Mutating a minibinder against an Actinomycetes DUF2268 domain-containing protein

Target sequence, possibly one domain of the protein: MGTPQLHLPTGSGRYDEDALAEVRAAFTRAVELTTPLIGLSDVDVAAIDAPDETIPGWGCGGYTYGPHSVLLALDPAVRIKPDRLLATLVHEFHHVMRERGPGCGSSLRERIVSEGLAMLFEEEVLGVASEFAHQAVEPEQIALAVAQLDQDPADESRWFFNAAEIPLWFGYTVGYQWARAYAATTSTKASQLVHTPADAITAAAEAR

Starting binder, 74 residues: MRREVFNYISPANARRVLKQKGFSPEEQDELVRVYERLMERDPEKGKAVARLFFMLLLGEIDPDEFRRRVKELE

Predicted complex (target, then binder):
């Protein structure tokens, strides 16, 4: 089992030693917190100078590209916020480990579940899920999503980012709610649900 | 691509953000109209305002900073 590796964005010269130290510290902390829970190993984290790949104002963005690769996009115009880096990495490490089993997938069902489990894992590890899990959502909106769970690929813009009748971050919030309810019912935690099939987690919402 | 996801906010979501951040209904209408005009006439400025809405939502800028930056783009 290989030690997780960090690759720092030194090429542009836009990150001073303090910024690089913050990224390294957040990576080290994320690995320390998650390894005992999910057996984290054999992953490369590439931190890159890519403001266009970040969430505006958040300062970073995390992307899992399979069972061994995490991209951590950084915006040099935004001061490094250790809590956000940590939350992002904890989130992506759950995705990484899920990619070694059922995968995060591309259907709406799989996308909601994989994001919801990662949000619940942030809560397990850090005591709180980030703001994306805590948006106001309505039963009618949830019913619309349930009706489209098998759509593949998911309409990412509609369900996760932006639509007239769907609140921002909807899929993160609903996924978190479903994952939390499942974890409570089964007396489990997100770290124990890494390989749980998406349809098991959506079953209660579909039965309604 | 990924950046383009944040280059747009629907008028409904823009209004929700303004309401959540305590803007009056009158200012909500005004700012949404400004955003819609910019998207139509000068899409690059419209995209910049869309990104400001996301920053406002996440608390990276407060309402006064949001007002100031939108006015600068007009």
């Amino acid at each position: 089992m290989g030690t997780p590796q960090l690759h720092l964005p030194t090429g542009s010269g836009r990150y001073d030693e303090d910024a690089l130290a913050e990224v390294r510290a957040a990576f080290t902390r994320a690995v320390e917190l998650t390894t005992p829970l999910i057996g984290l190993s054999d992953v490369d984290v590439a931190a890159i100078d890519a403001p266009d790949e970040t969430i505006p104002g958040w300062g970073c963005g995390g992307y899992t590209y399979g069972p061994h690769s995490v991209l951590l996009a950084l915006d040099p115009a935004v001061r490094i916020k250790p809590d956000r880096l940590l939350a992002t990495l904890v989130h992506e490490f759950h995705h990484v480990m899920r990619e070694r089993g059922p995968g995060c997938g591309s259907s709406l069902r799989e996308r909601i579940v994989s994001e919801g489990l990662a949000m619940l894992f942030e809560e397990e590890v850090l005591g709180v899920a980030s703001e994306f899990a805590h948006q106001a959502v309505e039963p009618e909106q949830i019913a619309l999503a349930v009706a489209q769970l098998d759509q593949d690929p998911a309409d990412e813009s509609r369900w996760f980012f932006n639509a007239a009748e769907i609140p921002l971050w909807f899929g993160y919030t609903v996924g978190y709610q479903w994952a939390r309810a499942y974890a409570a019912t089964t007396s489990t935690k997100a770290s124990q649900l890494v390989h749980t099939p998406a349809d098991a987690i959506t079953a209660a919402a579909e039965a309604r | 691509m990924r950046r383009e996801v944040f280059n747009y906010i629907s008028p409904a979501n823009a209004r929700r953000v303004l309401k959540q951040k305590g803007f009056s209904p009158e200012e909500q209408d005004e700012l949404v109209r400004v955003y819609e005009r910019l998207m139509e006439r000068d899409p690059e400025k419209g995209k910049a305002v869309a990104r400001l809405f996301f920053m406002l939502l996440l608390g990276e800028i407060d309402p006064d900073e949001f007002r100031r930056r939108v006015k600068e783009l007009e």

The site lay mostly on two target loops, one bearing Ile55, Pro56 and Trp58, the other running from Asn162 to Trp169. The binder's first and fourth helices covered their hydrophobic side chains, its second helix hydrogen-bonded to exposed backbone, and its Glu60 paired with the target's Lys81 and Arg84. All structures and binding changes here were computed, not measured in the lab.

By the model's reckoning, the first variant, R3K/F6Q/R51H, was about as good a binder as the start, which remained the running best. Binder Lys3 lost arginine's salt bridge to target Asp52, while Gln6 and His51 still lay against target Pro56. The salt bridge was apparently dispensable.

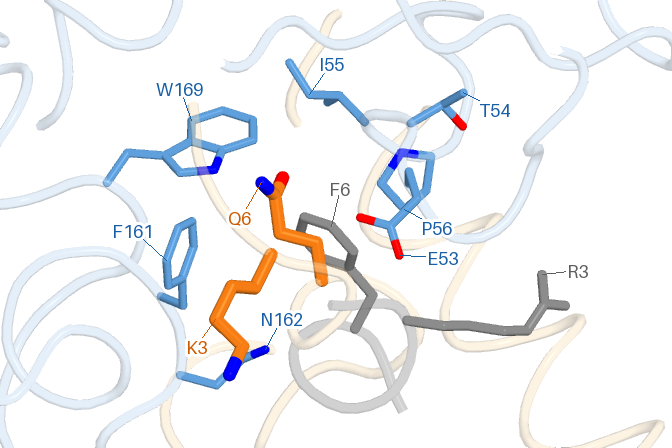
F6Q and R3K near target Glu53, Ile55 and Pro56, with old side chains gray, new ones orange and target residues blue. Only one of the repeated predictions is pictured each time, with dashes for its possible hydrogen bonds; a bond that most other predictions lack is treated as absent in the text.

The F6W/I9S/N13H substitutions reduced predicted affinity. The model could not place this variant reliably. Binder Ile9 and Asn13 had both touched target Leu168, and Asn13 had hydrogen-bonded to that loop, so disturbing them may have hurt, though no mutation could be singled out.

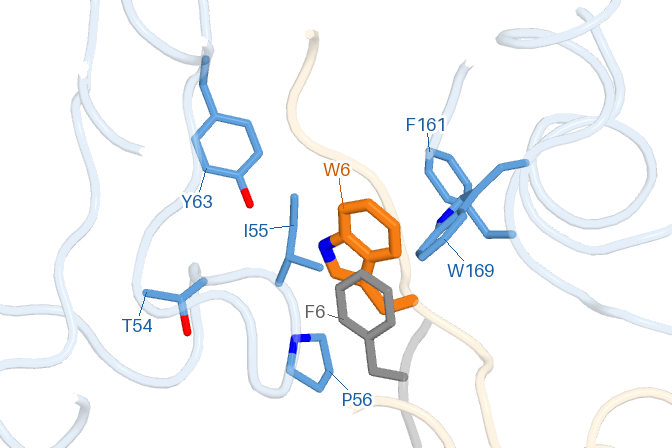
F6W beside target Ile55, Pro56, Phe161 and Trp169.

Computationally, the binder carrying F6W alone bound far more favorably than the start and became the running best. Phenylalanine had touched target Ile55 and Pro56; tryptophan also reached Glu53, Thr54, Phe132 and Trp169. Its larger ring probably filled the space between the two loops. That pointed to I9S, N13H or both as the previous variant's problem.

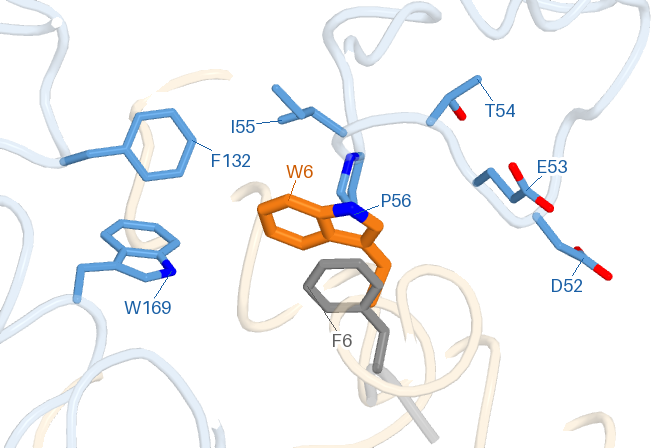
F6W among target Glu53, Thr54, Ile55, Pro56, Phe132 and Trp169.

The model rated F54I/L58Q/E60R a far weaker binder than the running best. No dependable pose emerged. Binder Phe54 and Leu58 had covered hydrophobic surface around target Trp169, which a polar glutamine would suit poorly, and E60R would put a positive charge beside target Lys81 and Arg84.

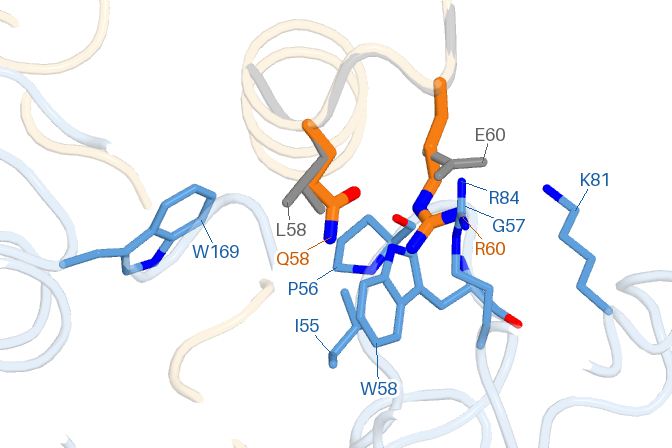
E60R and L58Q laid onto the earlier design's pose, near target Trp58, Lys81 and Arg84.

The R2Y substitution was roughly neutral for predicted affinity and was not kept. Binder Tyr2 stayed against target Tyr63, added Phe161, and swapped a hydrogen bond to Tyr65 for one to Tyr172. It looked like an even trade.

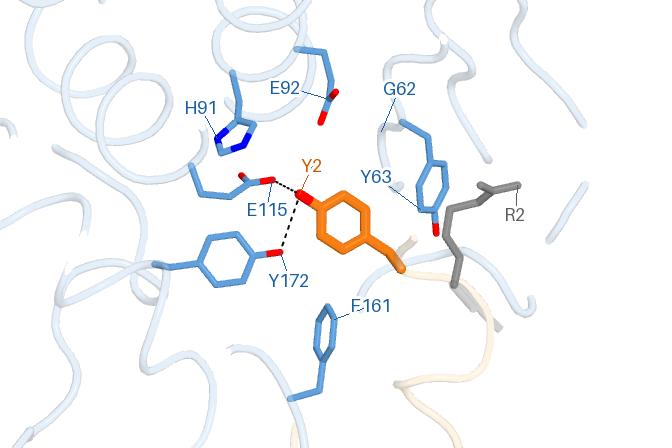
R2Y near target Tyr63, Phe161 and Tyr172.

In the computation, the binder carrying R2V/R51F/L57F bound far less favorably than the running best. Its placement was uncertain, so contacts could not explain the drop. Previously, binder Arg2 had hydrogen-bonded to target Tyr65, while binder Arg51 and Leu57 had rested on the two main loops.

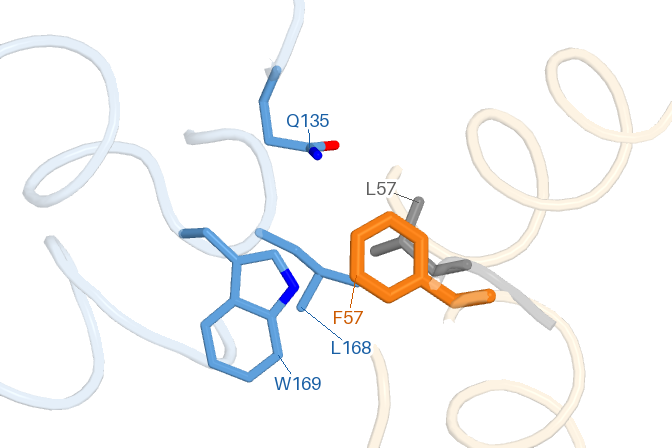
L57F beside target Gln135, Leu168 and Trp169.

As modelled, F54Y/L57T/L58P was also a much weaker binder. Binder Tyr54 kept phenylalanine's partners, but Thr57 lost target Gln135 and Leu168, and binder Pro58 exchanged target Glu131, Phe132 and Trp169 for Trp58. Proline lacks both leucine's reach and a backbone NH, so it may have spoiled the packing at the end of the fourth helix.

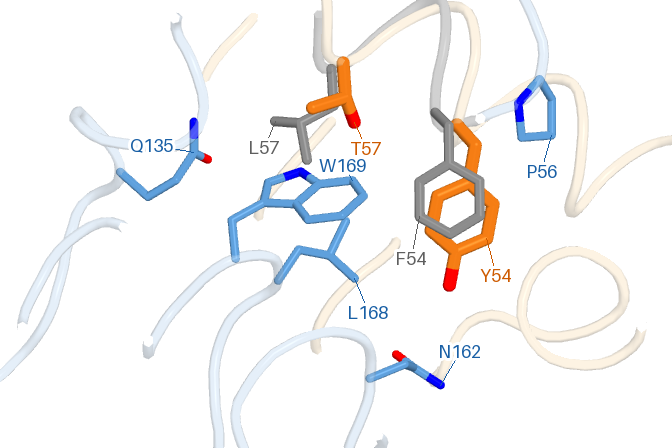
F54Y and L57T near target Pro56, Leu168 and Trp169.

The F54P substitution lowered the expected affinity. Binder Pro54 still touched target Pro56 but lost Leu168 and Trp169, and binder Trp6 lost target Thr54 and Phe132 while gaining other neighbors. A proline within the helix may have distorted it, so the missing ring was not necessarily the cause.

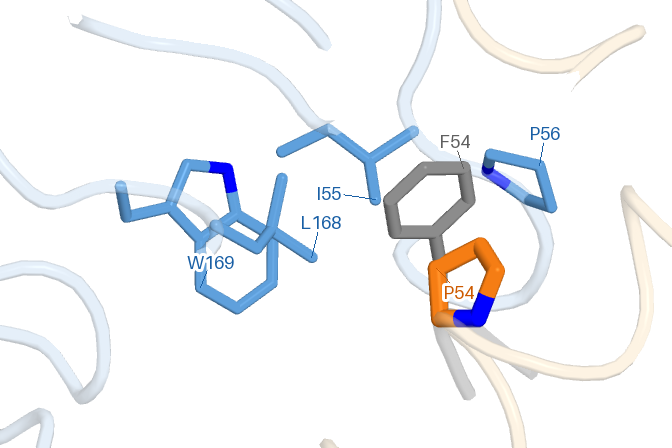
F54P beside target Ile55, Pro56, Leu168 and Trp169.

Computationally, R16M/F54D/L58F compared very unfavorably with the running best. Its pose was too uncertain to read. Methionine could not make binder Arg16's hydrogen bonds to the backbone of target Ala164 and Glu165, and burying an aspartate against target Leu168 and Trp169 would probably be costly.

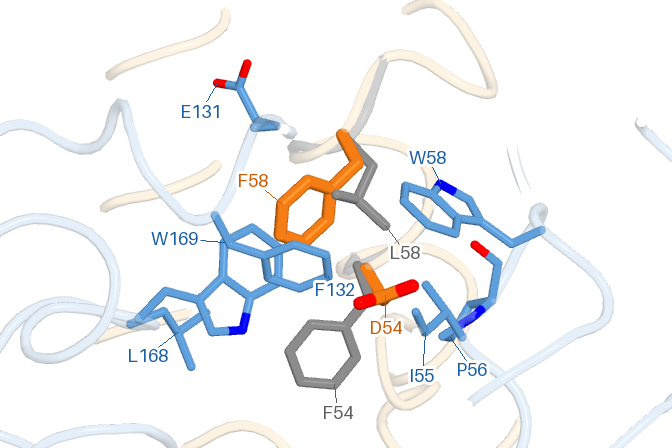
L58F and F54D laid onto the earlier design's pose, near target Phe132, Leu168 and Trp169.

By the model's estimate, R3H was about as good a binder as the running best, so Arg3 stayed. That arginine had leaned on target Glu53, which histidine only grazed. This binder position seemed to contribute little.

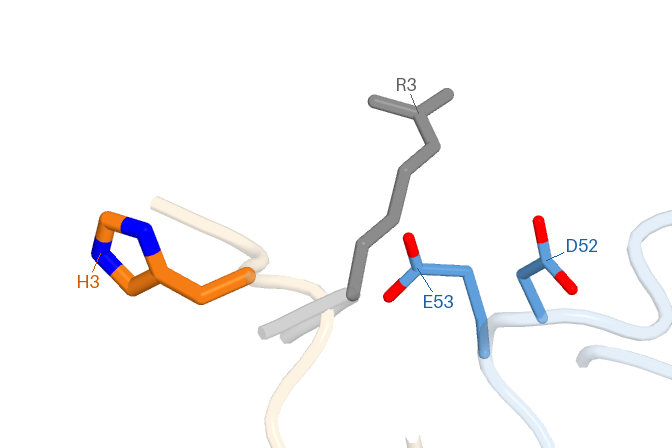
R3H beside target Asp52 and Glu53.

The W6Y/R16M/R51F substitutions sharply reduced predicted affinity. Binder Tyr6 held target Ile55 and Pro56 and hydrogen-bonded to Trp169, but no longer reached Glu53, Thr54 or Phe132. Binder Met16 traded hydrogen bonds for contact with target Pro167, while Phe51 stayed on target Pro56. Both the smaller ring at position 6 and the lost bonds were plausible causes.

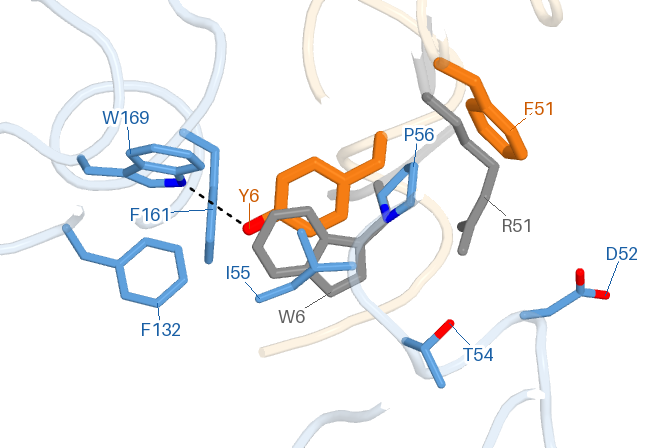
W6Y and R51F near target Ile55, Pro56, Phe132 and Trp169.

The binder carrying V5W/W6L/S10N was computed to bind far less favorably. Binder Trp5 gained target Ile55, and binder Asn10 settled against target Asn162 and Ala164, but binder Leu6 fell short of the target's Thr54, Ile55, Phe132 and Trp169. A tryptophan next door apparently could not replace the one at position 6.

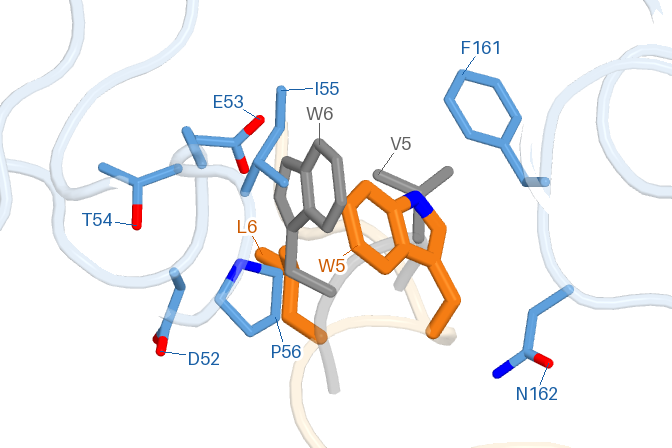
W6L and V5W near target Ile55, Pro56 and Phe161.

The model judged R2K/V5E/Q20E a far weaker binder than the running best. Binder Lys2 lost arginine's contacts with target Tyr63 and Tyr65, binder Glu5 sat on target Phe161, and binder Glu20 made no lasting contact. Added negative charge may have suited neither that aromatic ring nor a site bordered by acidic residues.

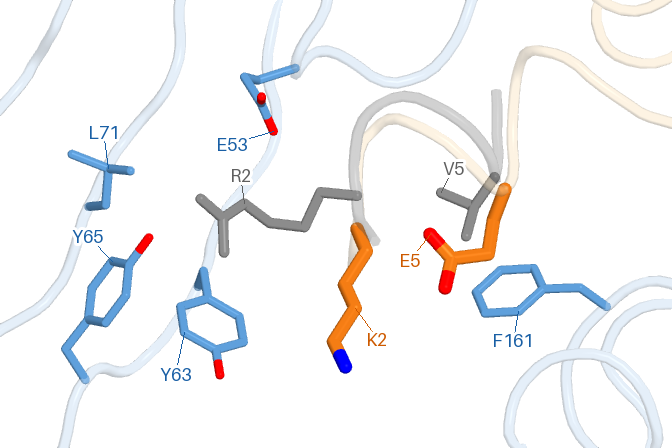
R2K and V5E near target Tyr63, Tyr65 and Phe161.

The V5A/S10D/N13Q substitutions enhanced predicted affinity and joined F6W in the running best. Binder Ala5 still touched target Phe161. Binder Asp10 hydrogen-bonded through its own backbone to target Asn162 and met Ala164, while binder Gln13 kept the bonds to the backbone of target Ala163 and Ile166. Several other contacts disappeared, so the gain had no clear structural explanation or single source.

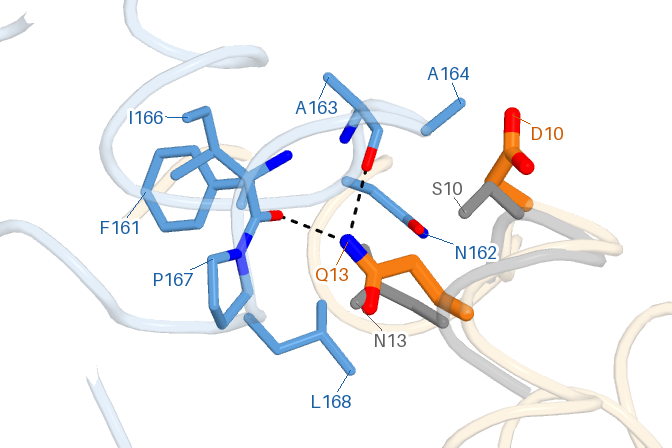
N13Q and S10D along target Asn162, Ala163, Ala164 and Ile166.

In the prediction, V17A/M55F/E60L bound far less favorably than this new running best. The model found no trustworthy arrangement for it. Leucine could not preserve binder Glu60's salt bridges to target Lys81 and Arg84, and phenylalanine may have crowded target Pro56 and Gly57, where binder Met55 had fitted.

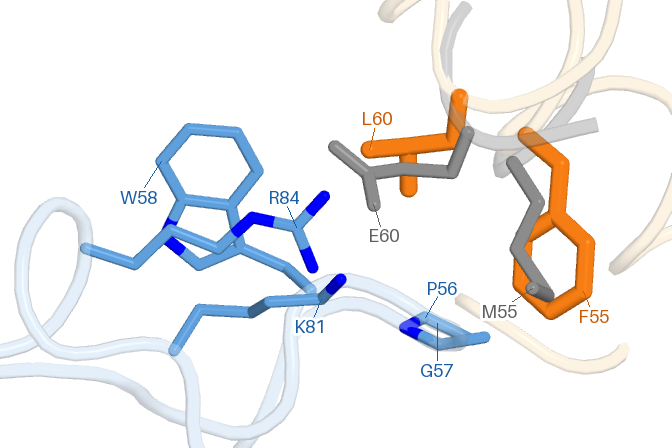
E60L and M55F near target Pro56, Gly57, Lys81 and Arg84.

By the model's reckoning, A12M/F54I/L57A was a stronger binder than the running best and replaced it. Binder Met12 stayed on target Ala164, binder Ile54 kept only target Pro56, and binder Ala57 only target Trp169. Binder Tyr8 regained target Asn162, but the contacts did not really explain the gain. Position 54 evidently needed no aromatic ring here, which shifted suspicion in the earlier F54I variant toward L58Q and E60R.

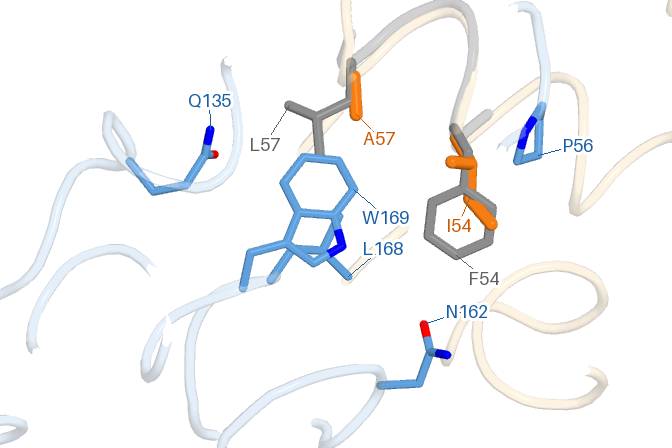
F54I and L57A near target Pro56, Leu168 and Trp169.

That variant was the best overall, carrying V5A, F6W, S10D, A12M, N13Q, F54I and L57A. It was predicted to bind far better than the start, with a confidently modelled interface.

Final binder: MRREAWNYIDPMQARRVLKQKGFSPEEQDELVRVYERLMERDPEKGKAVARLFIMLALGEIDPDEFRRRVKELE

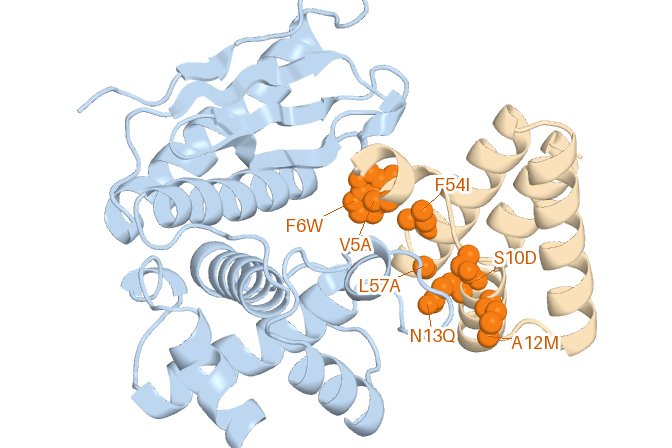
The whole final complex, with the target pale blue, the binder pale orange and side chains that differ from the start as orange spheres.

The predictions most clearly favored tryptophan at binder position 6, spread across target Glu53 through Pro56 and Phe132. They also favored hydrogen-bond donors facing the target backbone from Ala163 to Ile166, supplied by binder Gln13 and Arg16. Every running best kept binder Arg51 and Met55 on target Pro56, binder Leu58 against target Phe132, and binder Glu60 paired with target Lys81 and Arg84, though support for these and the donors came only from combined mutations. Smaller nonpolar side chains were acceptable at binder positions 5, 54 and 57, and position 3 was forgiving.

The predictions argued against proline in the binder's fourth helix and, less cleanly, against shrinking Trp6, putting acidic residues at 5 or 54, making 58 polar, or removing the negative charge at 60. Overall, they favored a binder that set a large aromatic ring between the target's two loops, with nonpolar packing beside it and matched hydrogen bonds and charges around the edge.